Engineer: How does an antibody grip a surface where hydrophobic side chains lie among glutamates and exposed loop backbone? That is the problem at this site on a DUF370 domain-containing protein from Alicyclobacillus.

The target sequence is: MFIHIGGDTMVSCKEVIGIFDINSANSPGTSEFLKRCEERLGVEVVEVGEIKSFIVTDRKLYYSPISSLTLKKRAEQFETGRLAEET

The starting antibody Fv is: VH: QVQLVQSGAEVKKPGSSVKVSCKASGGTLSRSFVHWVRQAPGQGLEWMGIIDTYKGSTYYNQRFKGRVTITADESTSTAYMELSSLRSEDTAVYYCARKSEELRFFFTINVWGQGTLVTVSS VL: DIVMTQTPLSLSVTPGQPASISCRSSQSLKFLGHGDLLHWYLQKPGQSPQLLIYEASNRFSGVPDRFSGSGSGTDFTLKISRVEAEDVGVYYCMQSKQVPATFGQGTKLEIK

The predicted pose of the binder on its target:
Amino acid sequence: MFIHIGGDTMVSCKEVIGIFDINSANSPGTSEFLKRCEERLGVEVVEVGEIKSFIVTDRKLYYSPISSLTLKKRAEQFETGRLAEET
Amino acid sequence: QVQLVQSGAEVKKPGSSVKVSCKASGGTLSRSFVHWVRQAPGQGLEWMGIIDTYKGSTYYNQRFKGRVTITADESTSTAYMELSSLRSEDTAVYYCARKSEELRFFFTINVWGQGTLVTVSS
Amino acid sequence: DIVMTQTPLSLSVTPGQPASISCRSSQSLKFLGHGDLLHWYLQKPGQSPQLLIYEASNRFSGVPDRFSGSGSGTDFTLKISRVEAEDVGVYYCMQSKQVPATFGQGTKLEIK
């Protein structure tokens, strides 16, 4: 199942490792993690604009103008809908 | 090293349009961000807009109010900027610009075209 | 939009003397994983702009070591330790943190 993360981009919920606010607190660990992800993964800006979040998957790092809160809500709506279908 | 080669100078009448080309040489425009920046005579640099050549996503400086259109053709490694409803104030040198692989951040610029003079006169 | 303000707008410098140019942004230019997305360009007479300093303090390849950048957040400085005749031109700061990208007004450097 997929969530929309900006522009025409859909990401499989199974592949999402994490959804993060781009303005995370001053954390050296988060900055180093992002740097390593950019070095090892494909990088994609899903839409030009003010970047508000980044989405880490097993193959790509996405930068999105959609807030991490909105994206997390979209991911939770998928989870809620999947549970309802299973019942 | 990728170079950006722009189309030649143009003389235009007010109310017409101009379309400036920007071709990558020694590389491609594939999966890149191409900026357009202009400079009126004796003035500073003015950012006009950007295109993501992979997704076709564009963003335009609001000061141009829909007069600017930026496109790209990956098969020819060429970006285009069209400015419509030209006025004398649009007389400027128009540059395309992009990032080279030496830089990490996608909106940063270090490769500039040679510039295209567009003169708008009645 | 992020407003970039340069001071001074004009400098007249005796060869061999230092020069300093300030750039202030209306918002922080910090970007996680990339430092400060503030860059300095020189446009020599009749030429396209060329990158001098990227991400506030990193000298681009081929740029002489008399050029240095410093600052963080909203306040940035470009310094030339000894101005040479080839340094004549207009210096611009630029932010690439978000679109629209924005430039300072420029600082014209002349030799007196």

Analyst: It has to cover the greasy groups without stranding polar ones away from water. All the structures and outcomes here are computed predictions, and none is a measurement. Numbering runs sequentially along each chain, with no antibody scheme applied.

Engineer: Light Gly33, in CDR-L1, grazes target Ser31 and Leu34. What does adding a methyl group with G33A do?

Analyst: It is predicted to weaken binding greatly, so the start remains the running best. No reliable bound structure emerges. The loop, as it sits in this design, may lack room for a side chain.

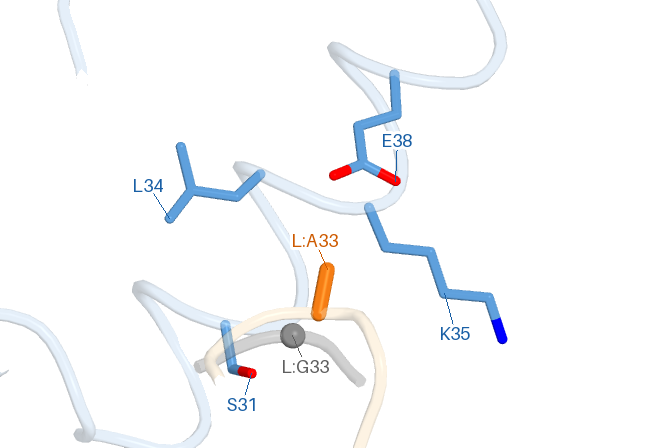
Light G33A beside target Ser31, Leu34, Lys35 and Glu38, with the old residue gray, the new one orange and the target's residues blue. The close-ups each come from a single predicted structure, whose polar contacts are dashed; the discussion ignores those that don't recur across predictions.

Engineer: Heavy Tyr59, in CDR-H2, just reaches target Val48. How does Y59L fare?

Analyst: Predicted affinity is far lower, and the tyrosine stays. The complex is too uncertain to inspect, and so faint an original contact does not explain the loss.

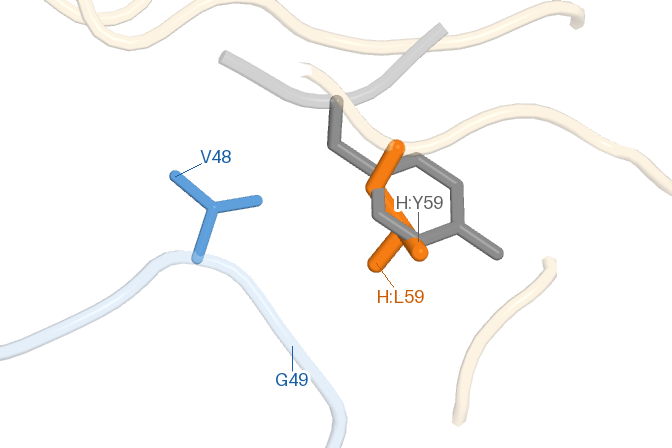
Heavy Y59L near target Val48 and Gly49.

Engineer: Heavy Asp52 brushes target Val45 and Val48, while heavy Phe107, in CDR-H3, rests against that same Val48. What about D52Y with F107V?

Analyst: This variant is predicted to bind much worse and is set aside. Its placement is unresolved. Tyrosine could crowd the target valines, or the smaller residue at heavy 107 could leave a gap, but the effects cannot be separated.

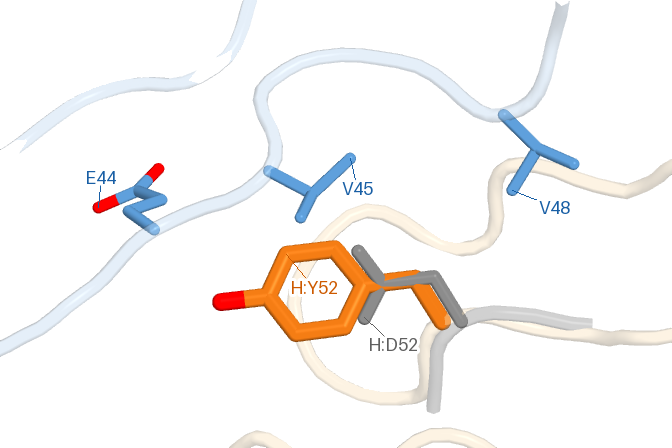
Heavy D52Y with target Glu44, Val45 and Val48.

Engineer: Heavy Phe106 lies against target Val45, Ile51 and Tyr63, and light Val99, in CDR-L3, against target Gly49. Suppose both grow, through F106Y and V99F?

Analyst: Predicted affinity is about the same, and neither is kept. Heavy Tyr106 trades target Ile51 for Val43, while light Phe99 covers target Val48 and Gly49. Heavy Phe107 picks up target Ile51, and light Gln98 hydrogen-bonds to target Glu50, but heavy Ser57 loses its bond to the target backbone. Gains and losses plausibly cancel.

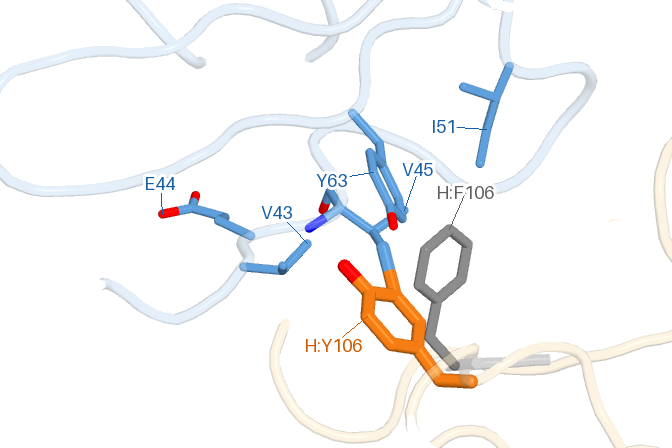
Heavy F106Y among target Val43, Glu44, Val45, Ile51 and Tyr63.

Engineer: Heavy Lys55 forms a salt bridge with target Glu44, hydrogen-bonds to Thr9 and leans on Val46. What happens when K55R comes with light G33P, at the glycine beside target Ser31 and Leu34?

Analyst: The pair is predicted to weaken binding sharply, so the start still leads. There is no trustworthy arrangement to read. Arginine keeps the charge but changes its geometry, and proline restricts the backbone; either could be responsible.

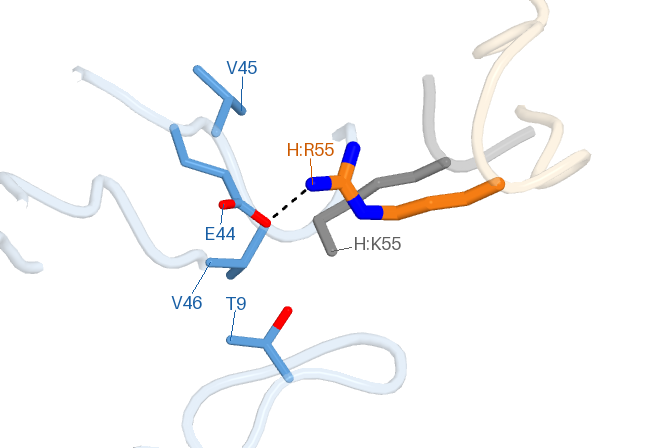
Heavy K55R near target Thr9, Glu44, Val45 and Val46.

Engineer: Light Leu32 contacts target Thr30, Ser31, Leu34 and Phe54. What does L32P do?

Analyst: It is predicted to strengthen binding greatly and becomes the running best. Proline sits against different target residues, the helical Ile22 and Ala25, while heavy Phe106 loses touch with target Ile51. The ring may hold CDR-L1 in a shape that suits this nonpolar patch.

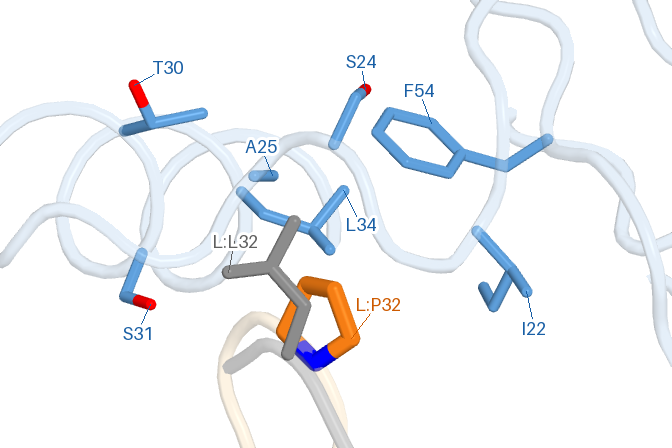
Light L32P with target Ile22, Ala25, Thr30, Ser31, Leu34 and Phe54.

Engineer: With that proline carried forward, heavy Ser57 hydrogen-bonds to the backbone of target Val48. How does S57N compare?

Analyst: Predicted binding hardly changes, and serine stays. Asparagine gives up the bond and only skims target Val46, Glu47 and Val48, while heavy Phe106 regains target Ile51. The bond may be worth little, or the recovered packing may offset it.

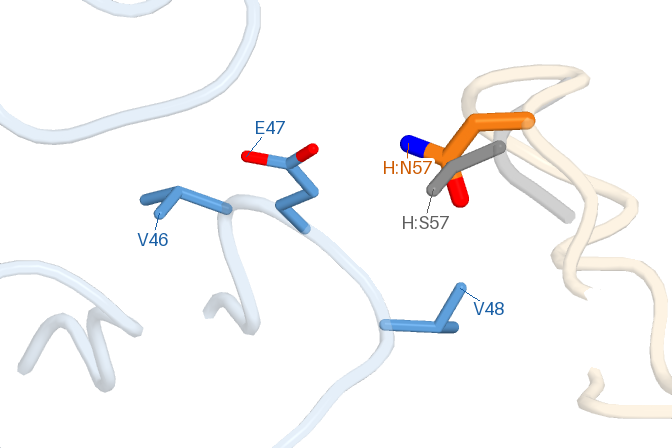
Heavy S57N alongside target Val46, Glu47 and Val48.

Engineer: And light V99I, which adds a carbon to the valine resting on target Gly49?

Analyst: It is predicted to bind about as well and is not adopted. Isoleucine keeps that contact. Light Pro32 gains target Leu34, but heavy Tyr59 comes away from target Val48 and Gly49, so the extra bulk seems to bring no net benefit.

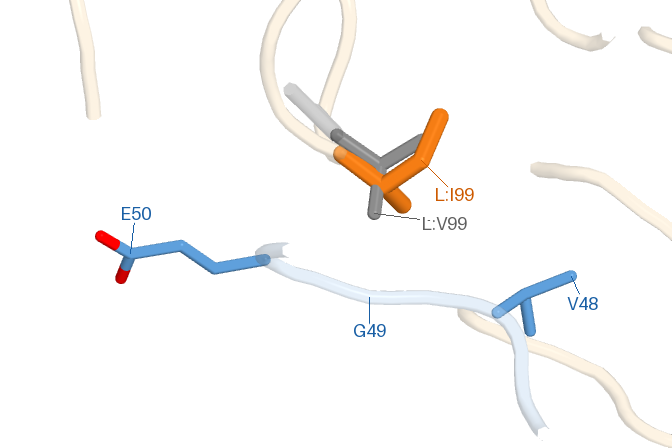
Light V99I by target Val48, Gly49 and Glu50.

Engineer: Light Gly33 now lies at the edge of target Ser31 and Lys35, and light His34 touches and hydrogen-bonds to target Glu38. What of G33L with H34D?

Analyst: Predicted affinity is much lower, and both are dropped. No dependable complex is modelled. Aspartate would probably repel target Glu38, and leucine may be too large beside the helix, though neither mutation is tested alone.

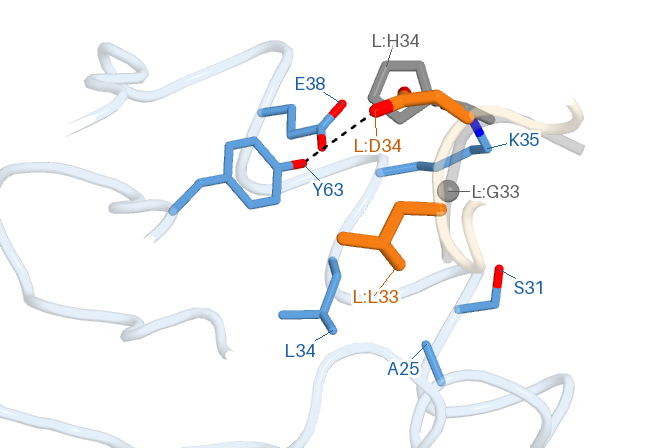
Light G33L and H34D near target Ser31, Leu34, Lys35 and Glu38.

Engineer: Heavy Ile50, in CDR-H2, presses against target Val48. What follows from I50M?

Analyst: The variant is predicted to bind far worse, so isoleucine remains. Its contacts cannot be assigned with confidence. Methionine is also hydrophobic, which suggests that the branched shape matters, either against the target or in supporting nearby antibody loops.

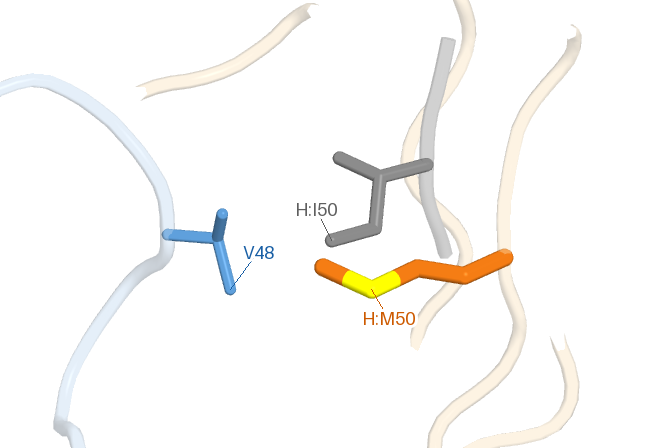
Heavy I50M next to target Val48.

Engineer: Take heavy F107Y together with light G33A. The phenylalanine lies on target Val48, and the glycine has only glancing contact with target Ser31 and Lys35.

Analyst: Predicted affinity is higher, and both join light Pro32 in the running best. Heavy Tyr107 keeps target Val48 and adds a hydrogen bond to the backbone of Gly49. Light Ala33 nestles against target Leu34 and Lys35, and its backbone bonds to Ser31. Heavy Ser57 and Phe106 also gain packing, on target Val48 and Ile51 respectively.

Engineer: Yet light G33A alone is predicted to weaken the starting design's binding badly.

Analyst: There its neighbour is light Leu32. The proline may reposition the loop so that a methyl fits, or the tyrosine may compensate. Neither mutation can take the credit alone.

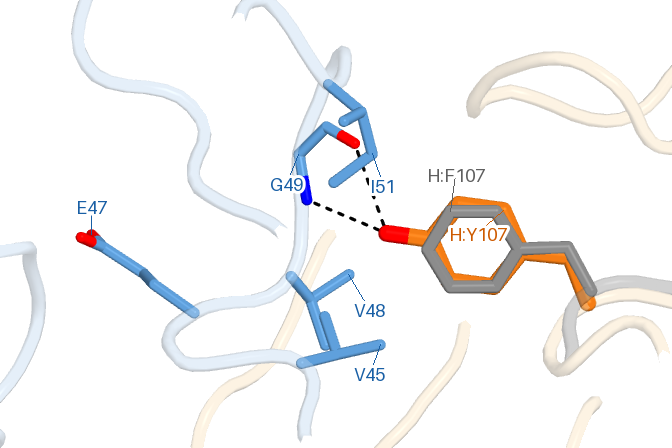
Heavy F107Y with target Val45, Glu47, Val48, Gly49 and Ile51.

Engineer: Heavy Ser57 now both touches target Val48 and bonds to its backbone. What does S57L give?

Analyst: It is predicted to weaken binding and is not kept. Leucine makes only marginal contact with target Val46, Glu47 and Val48, and heavy Phe33 loses that last valine too. Since asparagine forgoes the bond at little cost in an earlier background, poorly fitting nonpolar bulk may be part of the trouble.

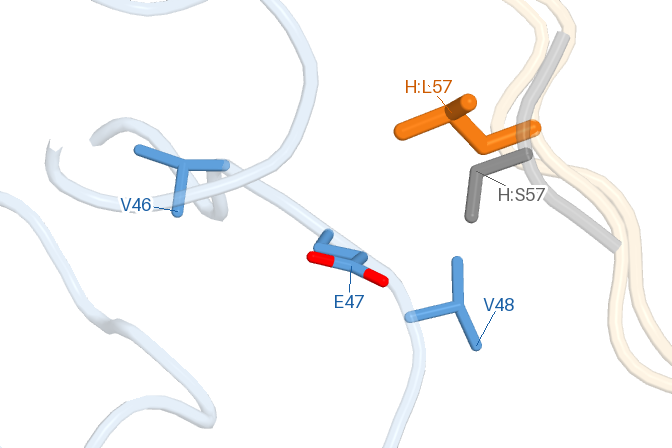
Heavy S57L beside target Val46, Glu47 and Val48.

Engineer: Heavy Phe33 itself, in CDR-H1, spans target Val45 and Val48. How does F33S do?

Analyst: It is predicted to bind worse, so phenylalanine stays. Serine finds no lasting contact, and heavy Phe106 loses target Tyr63. The ring probably covers the two valines and helps steady the neighbouring packing.

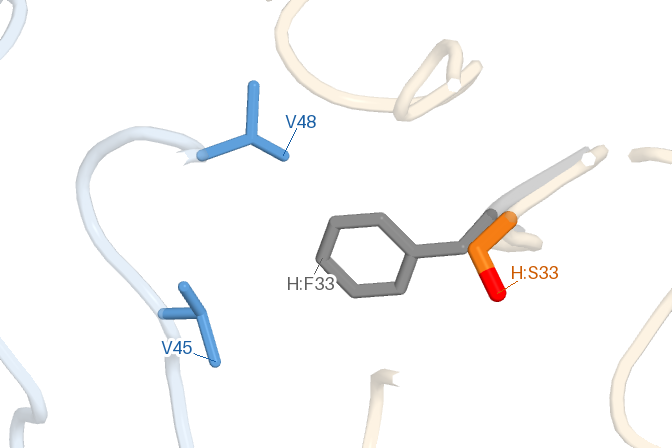
Heavy F33S facing target Val45 and Val48.

Engineer: Light Lys30 scarcely meets target Asn26. What is the effect of K30F?

Analyst: It is predicted to strengthen binding and enters the running best. Phenylalanine settles against that helical asparagine. A flat ring may offer the amide a broader, steadier surface than a flexible lysine does.

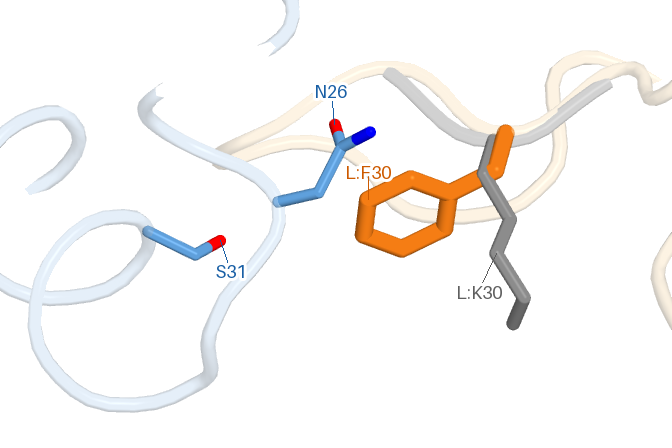
Light K30F near target Asn26 and Ser31.

Engineer: In this design heavy Tyr59 sits against target Val48. What about Y59M?

Analyst: Predicted affinity is essentially unchanged, and tyrosine is retained. Methionine only brushes target Val48 and Gly49, and heavy Tyr107 and light Val99 both lose their packing on that valine. The contacts do not explain why this is tolerated when leucine is not, and the two backgrounds differ.

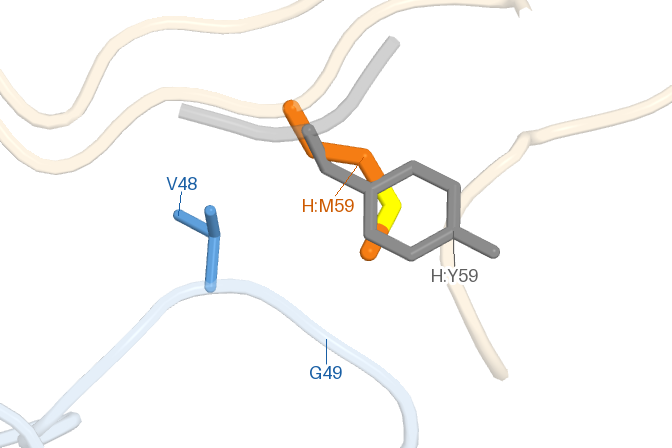
Heavy Y59M with target Val48 and Gly49.

Engineer: Which design is best overall?

Analyst: The one carrying light K30F, L32P and G33A with heavy F107Y. It is predicted to bind far better than the start, with a confidently modelled interface.

Its sequence is: VH: QVQLVQSGAEVKKPGSSVKVSCKASGGTLSRSFVHWVRQAPGQGLEWMGIIDTYKGSTYYNQRFKGRVTITADESTSTAYMELSSLRSEDTAVYYCARKSEELRFFYTINVWGQGTLVTVSS VL: DIVMTQTPLSLSVTPGQPASISCRSSQSLFFPAHGDLLHWYLQKPGQSPQLLIYEASNRFSGVPDRFSGSGSGTDFTLKISRVEAEDVGVYYCMQSKQVPATFGQGTKLEIK

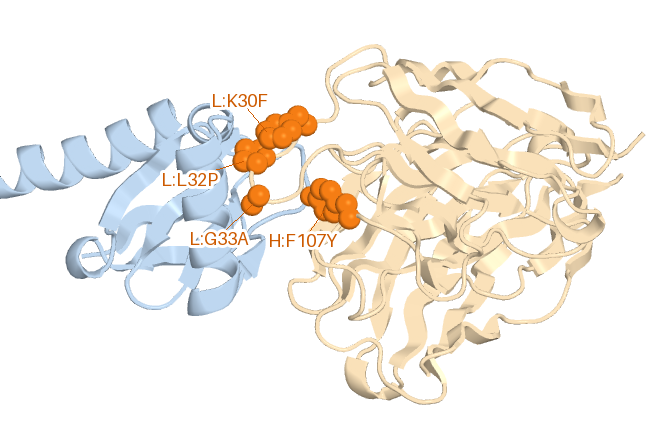
The final complex, with the target pale blue, the binder pale orange and the side chains that differ from the start as orange spheres.

Engineer: So what does this target want from a binder?

Analyst: Along the target's helices, the predictions favor a closely fitted CDR-L1. That means an aromatic ring at light 30 against target Asn26, light Phe31 on target Ile22, Ile51 and Tyr63, and above all proline at light 32. Alanine suits light 33 in the company of that proline and heavy Tyr107, while light His34 supplies a hydrogen bond to target Glu38.

Around target Val45 and Val48 they favor aromatic cover from heavy Phe33, Phe106 and Tyr107, the last also bonding to loop backbone, with branched Ile50 and small, polar Ser57 retained on the heavy chain. Heavy Lys55 answers the charge of target Glu44. Charge pairing is imperfect, though: heavy Arg104, bridged to target Glu38 at the start, ends up near the like-charged target Lys35. Light 99 appears to accept larger hydrophobic residues.

The predictions argue against serine at heavy 33, methionine at heavy 50 and leucine at heavy 57 or 59. With less certainty, because these changes come in pairs, they also disfavor leucine or proline at light 33, an acid facing target Glu38, and tyrosine at heavy 52, arginine at heavy 55 or valine at heavy 107.